# Mutating a nanobody against a Tsi6 domain protein

The target is a Tsi6 domain-containing protein from Rheinheimera, and the sequence used here may be a single domain of it. The site is mostly helical, with hydrophobic side chains set among charged and polar ones.

Target sequence: MGTKRDMLDQQLLSAAFESINTHLKYEKGNLGLEIIRSQLQWLLDYARGNTLTGSKLKDIALGQLAMREVETLDMELAEKLYEIQSVVNEIK

Starting nanobody: QVQLVESGGGLVQAGGSLRLSCAASGYTDGIIILGWFRQAPGKEREGVAAMFVSDGKTLYADSVKGRFTISRDKGKNTVYLQMDSLKPEDTATYYCAAITNDPGGLLTFQWGQGTQVTVSS

Predicted structure:
Amino acid sequence: MGTKRDMLDQQLLSAAFESINTHLKYEKGNLGLEIIRSQLQWLLDYARGNTLTGSKLKDIALGQLAMREVETLDMELAEKLYEIQSVVNEIK
Amino acid sequence: QVQLVESGGGLVQAGGSLRLSCAASGYTDGIIILGWFRQAPGKEREGVAAMFVSDGKTLYADSVKGRFTISRDKGKNTVYLQMDSLKPEDTATYYCAAITNDPGGLLTFQWGQGTQVTVSS
Repeated sequence: MGTKRDMLDQQLLSAAFESINTHLKYEKGNLGLEIIRSQLQWLLDYARGNTLTGSKLKDIALGQLAMREVETLDMELAEKLYEIQSVVNEIK
Repeated sequence: QVQLVESGGGLVQAGGSLRLSCAASGYTDGIIILGWFRQAPGKEREGVAAMFVSDGKTLYADSVKGRFTISRDKGKNTVYLQMDSLKPEDTATYYCAAITNDPGGLLTFQWGQGTQVTVSS
């Protein structure tokens, strides 16, 4: 009964989500960070079984967004996003 | 590979409106996000608006919420940015951007050439 959802680390997702929210307090209106937050929220809902399908897994672009928007701000967060993207790439 | 072509820029008075268009061509089946970025002289590029192709969800920078609207022409990969209540601070080169999932499984960022928007007081 292992599922694609089980491969996603909910603690890692939650940590990244908290970190992105902290950055958005100081980087208000940063669209790249807003997109990252939106995709992390969707992944959390998916991992928790709160979405109907995994069809949006192919839309996850955390790796590219982290490279362009996050590395100069917070490399630790960027590395979390890369790790999450790697798992998404395996299950999508 | 995706090509993006912007149009609709120009000079407009404060309080006025402009509508930007971005036509995508080439390998458009892999586009997952279409959006708009802008860069004013001496400033870093910033995101303005984005749309997820799969479900049409939109996101906006706080500075443009309520004034700018991103929309898409169904059946084509053309995205629009309706810009209302323009301010001098909106003066910038506006770029269409796409995040694309290529056939090899790589995500890539693609940019258009940019179109100038100048808002006079």

All structures and binding outcomes here are computed predictions, with nothing measured. Residues are numbered sequentially along each chain, without an antibody numbering scheme.

Of the nanobody's binding loops, CDR1 starts out against target Asp59, CDR2 covers the area around target Leu31 and Ile35, and CDR3 lies between target Ala61 and Arg68. Each design makes one mutation in the baseline, meaning the best binder so far.

## Leucine in place of Ile32

The predicted binding call for leucine in place of Ile32 is a loss. This CDR1 isoleucine rests against target Asp59, while the variant cannot be placed reliably. The side chains are the same size, so where they branch may matter.

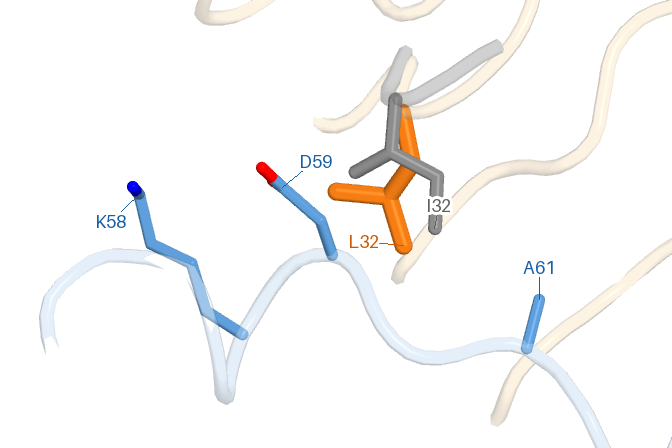
Leucine (orange) replaces binder Ile32 (gray), with target Lys58, Asp59 and Ala61 in blue. Each close-up shows one of several predicted models, with close polar atoms joined by dashes; the description keeps to bonds found in a majority of the models.

## Threonine in place of Ala50

With threonine in place of Ala50, the modelled bond with the target is much weaker than in the baseline. Alanine's methyl group in CDR2 meets target Leu31. The variant has no dependable pose, but a larger, partly polar side chain probably fits this hydrophobic spot poorly.

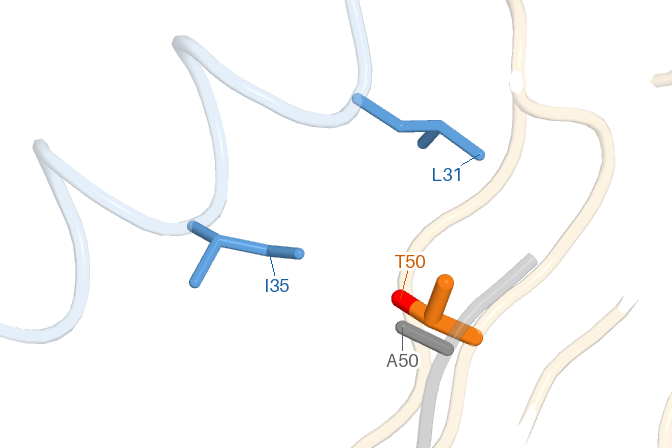
Threonine replaces binder Ala50, with target Leu31 and Ile35.

## Arginine in place of Leu59

Here's what arginine in place of Leu59 does to this binder: it sharply lowers predicted affinity. The CDR2 leucine lies against target Glu34 and Ile35, and arginine leaves the binding geometry uncertain. It could in principle pair with the glutamate, but hydrophobic cover for Ile35 seems more valuable.

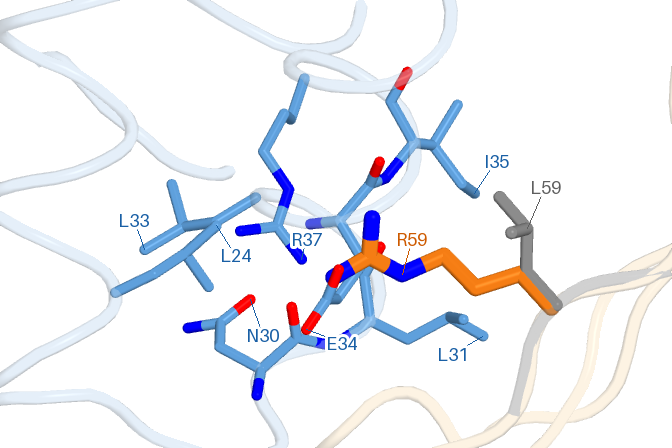
Arginine replaces binder Leu59, overlaid on the earlier pose near target Leu31, Glu34, Ile35 and Arg37.

## Histidine in place of Ser54

Histidine in place of Ser54 comes out as a loss in computed binding. This CDR2 serine hydrogen-bonds to target Asp59. No clear pose emerges with histidine, whose ring may be too bulky to stand in for a small hydroxyl.

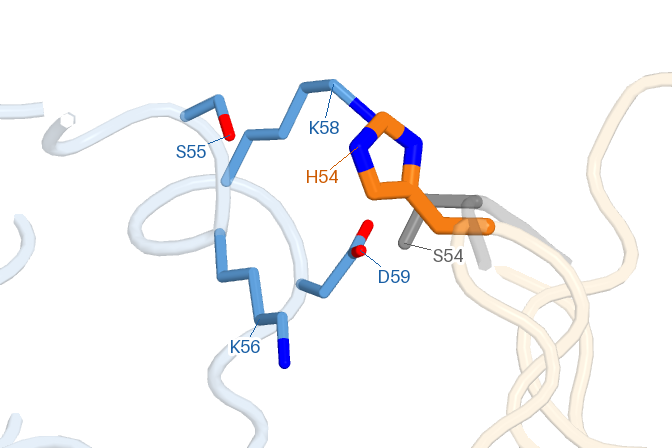
Histidine replaces binder Ser54, with target Lys56, Lys58 and Asp59.

## Valine in place of Ile33

In the variant with valine in place of Ile33, predicted binding is weaker than in the baseline. The CDR1 isoleucine only grazes target Ile35 and Gln39, and the variant's placement is unresolved, so the contacts do little to explain the drop.

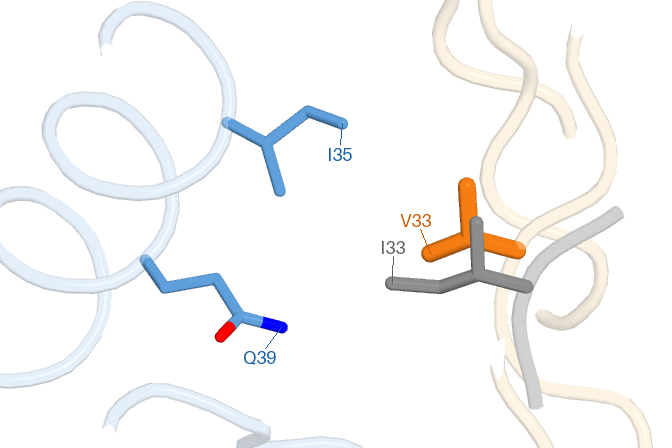
Valine replaces binder Ile33, with target Ile35 and Gln39.

## Glutamate in place of Ile99

Glutamate in place of Ile99 greatly lowers expected affinity. In CDR3, isoleucine sits on target Ala61 and Leu65, both nonpolar. The variant finds no convincing pose, plausibly because burying a carboxylate there strips away its water without offering a partner.

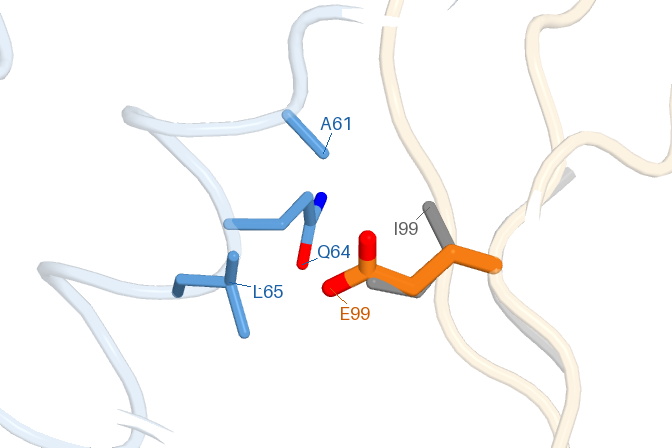
Glutamate replaces binder Ile99, overlaid on the earlier pose with target Ala61, Gln64 and Leu65.

## Isoleucine in place of Lys57

The computed binding call for isoleucine in place of Lys57 is a gain. The CDR2 lysine hydrogen-bonds to target Ser38, whereas isoleucine makes no lasting target contact. That bond appears dispensable, though the contacts do not explain the improvement. The mutation joins the baseline.

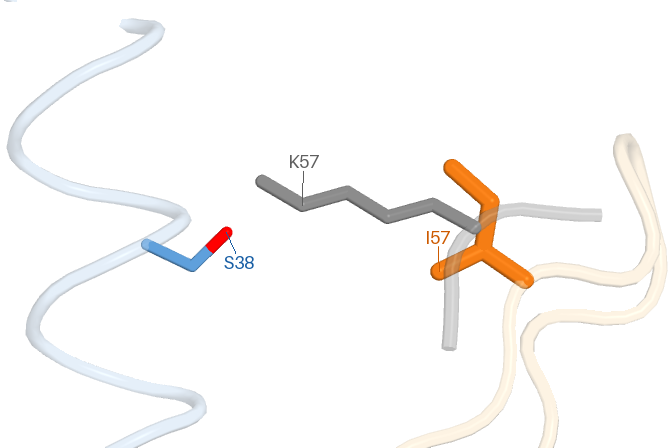
Isoleucine replaces binder Lys57, with target Ser38.

## Serine in place of Thr108

With serine in place of Thr108, the predicted bond is stronger than in the baseline. Either residue only brushes target Gln64, but elsewhere in CDR3 the backbone of Gly105 gains a hydrogen bond to target Lys92. Removing threonine's branch may let the loop settle differently. Serine is carried forward.

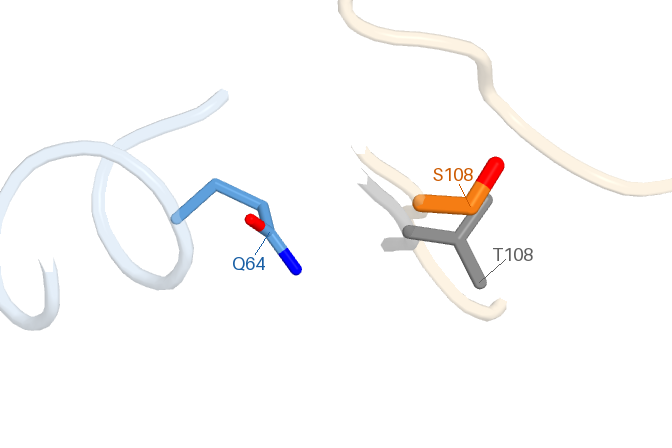
Serine replaces binder Thr108, with target Gln64.

## Phenylalanine in place of Leu59

Here's what phenylalanine in place of Leu59 does: it greatly raises predicted affinity. In the current baseline, leucine contacts just target Ile35, while the ring spans Glu34, Ile35 and Ser38. Binder Leu107 also picks up target Gln85. A broad nonpolar face seems to suit this helix, in keeping with arginine's poor showing. This becomes the baseline.

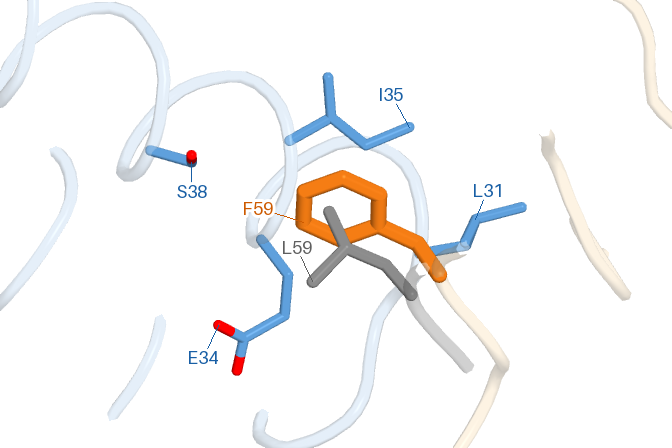
Phenylalanine replaces binder Leu59, with target Leu31, Glu34, Ile35 and Ser38.

## Tyrosine in place of Phe52

For tyrosine in place of Phe52, the binding prediction is a large loss. This CDR2 phenylalanine presses on target Ile35, Gln39 and Asp59. Tyrosine keeps Ile35 and hydrogen-bonds to Gln39, but gives up the other packing, and binder Asp62 loses its backbone hydrogen bond with target Gly29. The new bond apparently cannot repay the disturbed fit.

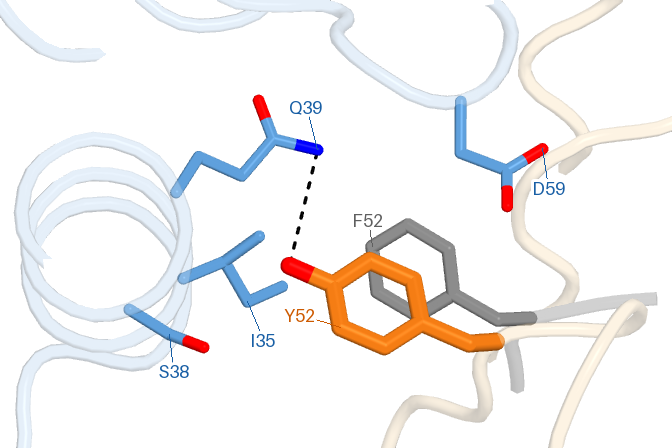
Tyrosine replaces binder Phe52, with target Ile35, Ser38, Gln39 and Asp59.

## Valine in place of Leu106

With valine in place of Leu106, modelled binding is about as strong as in the baseline. The CDR3 leucine hardly reaches target Asn89 and valine has no consistent contact, so little seems to be at stake. Leucine stays.

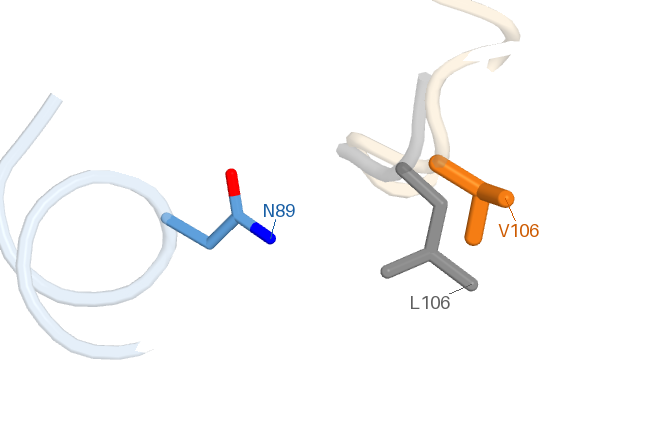
Valine replaces binder Leu106, with target Asn89.

## Tyrosine in place of Phe109

Tyrosine in place of Phe109 lowers computed affinity steeply. The CDR3 phenylalanine leans on target Arg68, and tyrosine keeps that contact while adding target Gln64. However, binder Ala50 comes off target Leu31, and binder Asn101 and Gly105 lose their hydrogen bonds to target Lys92. Accommodating the hydroxyl may shift the whole binder.

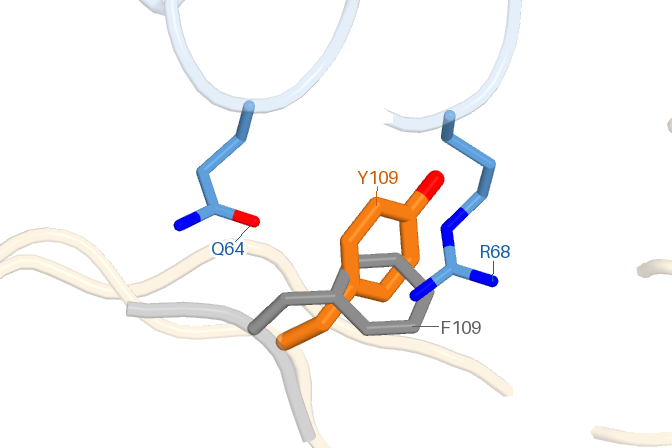
Tyrosine replaces binder Phe109, with target Gln64 and Arg68.

## Proline in place of Asp55

The predicted call for proline in place of Asp55 is a heavy loss. This CDR2 aspartate forms a salt bridge with target Lys56, despite lying near the like-charged target Asp59. The variant's pose is uncertain. Proline removes the charge and restricts the backbone, and either could be responsible.

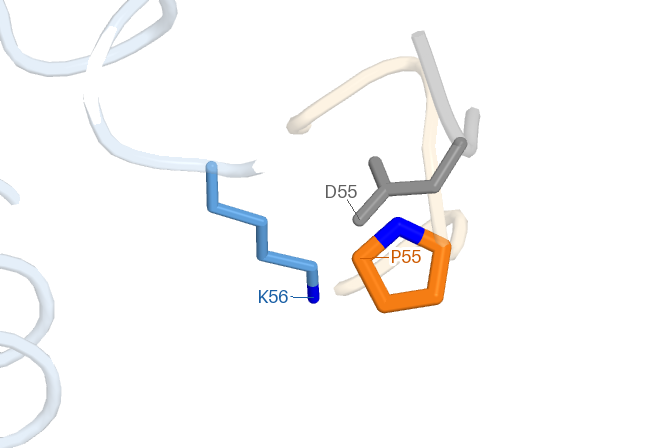
Proline replaces binder Asp55, with target Lys56.

## Arginine in place of Leu107

With arginine in place of Leu107, the bond is expected to be weaker than in the baseline. The CDR3 leucine nestles against target Ala61, Gln64 and Gln85. Arginine hydrogen-bonds to the backbone of target Ile60 and, through its own backbone, to Gln64, but retains only the Gln64 packing. Binder Asn101 and Gly105 also release target Lys92, and these losses likely outweigh the new bonds.

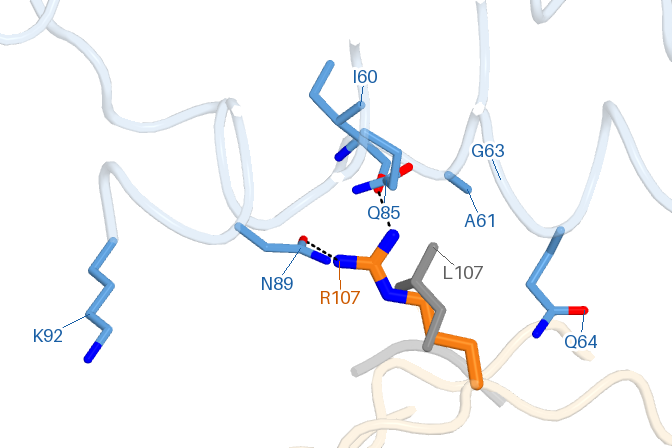
Arginine replaces binder Leu107, with target Ile60, Ala61, Gln64, Gln85 and Lys92.

## Alanine in place of Gly105

Here's what alanine in place of Gly105 does: it lowers modelled affinity. Glycine's backbone hydrogen bond to target Lys92 gives way to glancing contact with target Asn89 and Lys92. CDR3 may need glycine's flexibility to aim its backbone at the lysine.

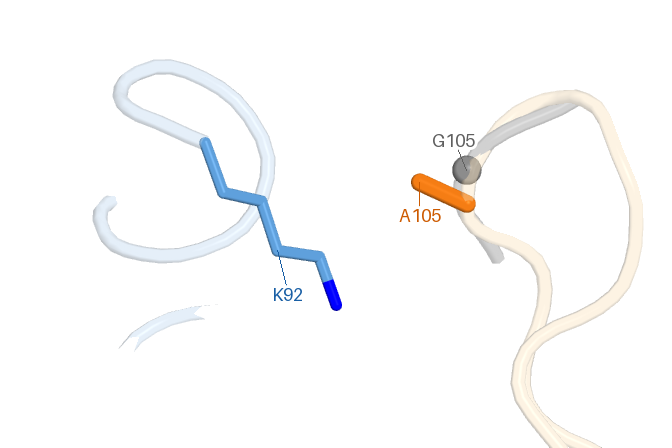
Alanine replaces binder Gly105, with target Lys92.

## Asparagine in place of Phe109

Asparagine in place of Phe109 registers as a large loss in predicted binding. The ring's contact with target Arg68 disappears, and asparagine finds no stable partner on the target. Binder Thr100 gains a backbone hydrogen bond to target Gln64, but binder Ile99, Asn101 and Gly105 lose their respective contacts with target Ala61, Lys58 and Lys92. Together with the tyrosine result, this suggests phenylalanine helps position CDR3.

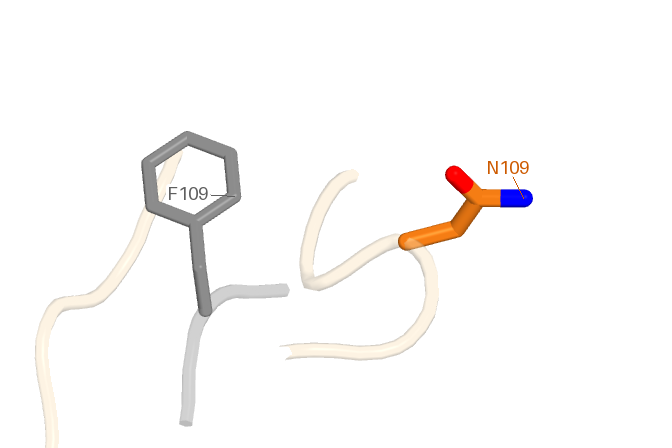
Asparagine replaces binder Phe109, with the old binder overlaid on the new pose and no target residue close enough to draw.

## Phenylalanine in place of Leu107

With phenylalanine in place of Leu107, the computed bond is far weaker than in the baseline. The ring keeps target Ala61 and Gln64 and trades Gln85 for Ile60, while its backbone hydrogen-bonds to Gln64. Binder Asn101 loses its hydrogen bonds to target Lys58 and Lys92, and binder Gly105 also lets go of Lys92. As with arginine, a larger residue seems to displace the loop.

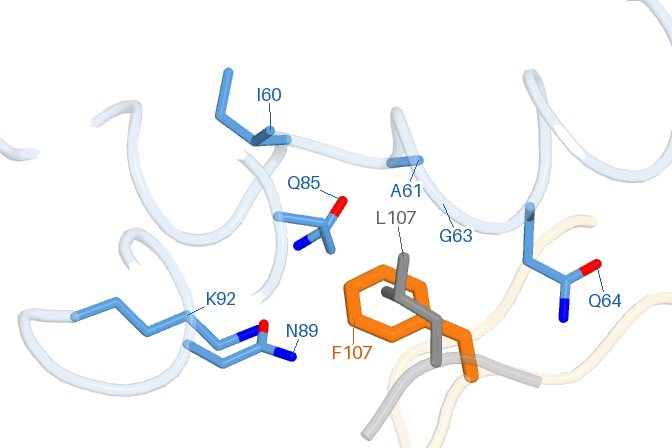
Phenylalanine replaces binder Leu107, with target Ile60, Ala61, Gln64, Gln85 and Lys92.

## Methionine in place of Ser108

Methionine in place of Ser108 leaves predicted affinity essentially unchanged. Both merely skim target Gln64. Since a long side chain is tolerated, serine's edge over threonine may reflect branching near the backbone more than size. The baseline keeps serine.

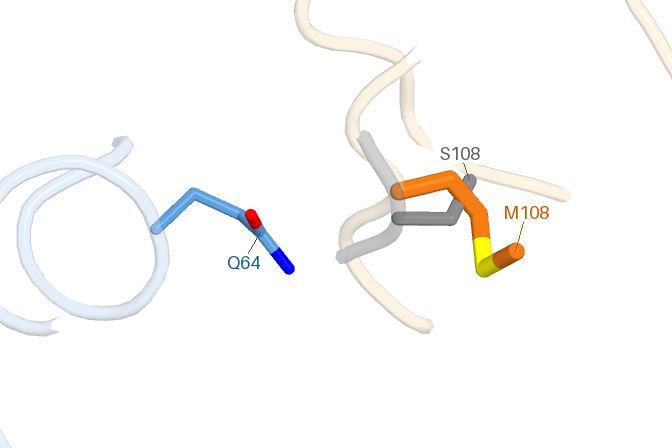
Methionine replaces binder Ser108, with target Gln64.

## Tyrosine in place of Phe59

The modelled binding call for tyrosine in place of Phe59 is a large loss. Phenylalanine covers target Glu34, Ile35 and Ser38, whereas the variant has no trustworthy placement. The added hydroxyl may crowd the site or be buried without a partner.

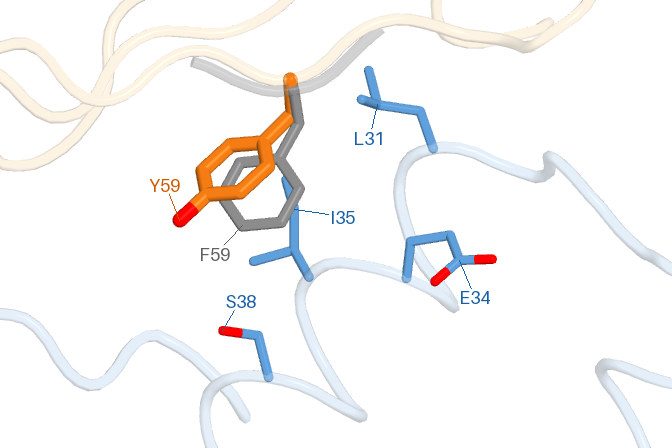
Tyrosine replaces binder Phe59, overlaid on the earlier pose with target Leu31, Glu34, Ile35 and Ser38.

## The final design

The best design carries isoleucine in place of Lys57, serine in place of Thr108 and phenylalanine in place of Leu59. It is predicted to bind far better than the starting nanobody, and its interface is modelled with confidence.

Final sequence: QVQLVESGGGLVQAGGSLRLSCAASGYTDGIIILGWFRQAPGKEREGVAAMFVSDGITFYADSVKGRFTISRDKGKNTVYLQMDSLKPEDTATYYCAAITNDPGGLLSFQWGQGTQVTVSS

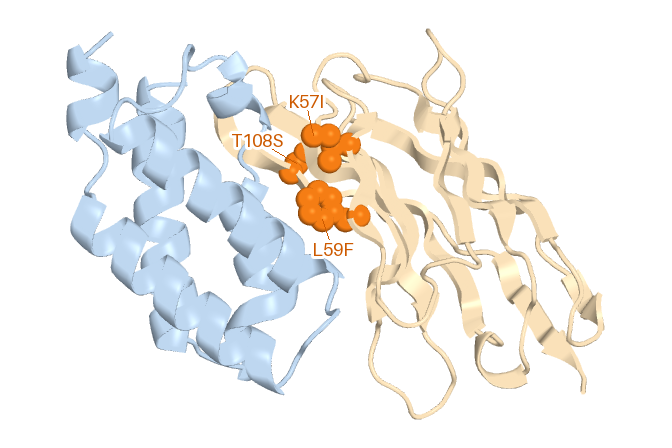
The final complex shows the target in pale blue, the binder in pale orange and the mutated side chains as orange spheres.

## What this target wants from a binder

The predictions favor closely fitted nonpolar side chains. In CDR2, that means Phe52 and Phe59 around target Ile35, with a small Ala50 against target Leu31. In CDR3, it means Ile99 and Leu107 over target Ala61 and Gln64, with Phe109 on target Arg68. CDR1 fares better keeping Ile32 and Ile33.

The favored polar contacts run from binder Ser54 to target Asp59, from binder Asp55 to target Lys56, and from binder Asn101 and Gly105 to target Lys92. Binder position 57 does better with isoleucine than lysine, position 108 takes serine or methionine, and position 106 accepts leucine or valine.

The predictions argue against charge at binder positions 59, 99 and 107, extra bulk at 50, 54, 105 and 107, proline at 55 and asparagine at 109. Even tyrosine for phenylalanine, a seemingly mild change, brings a large predicted loss at 52, 59 and 109. A new contact is best judged alongside whatever the rest of the interface gives up for it.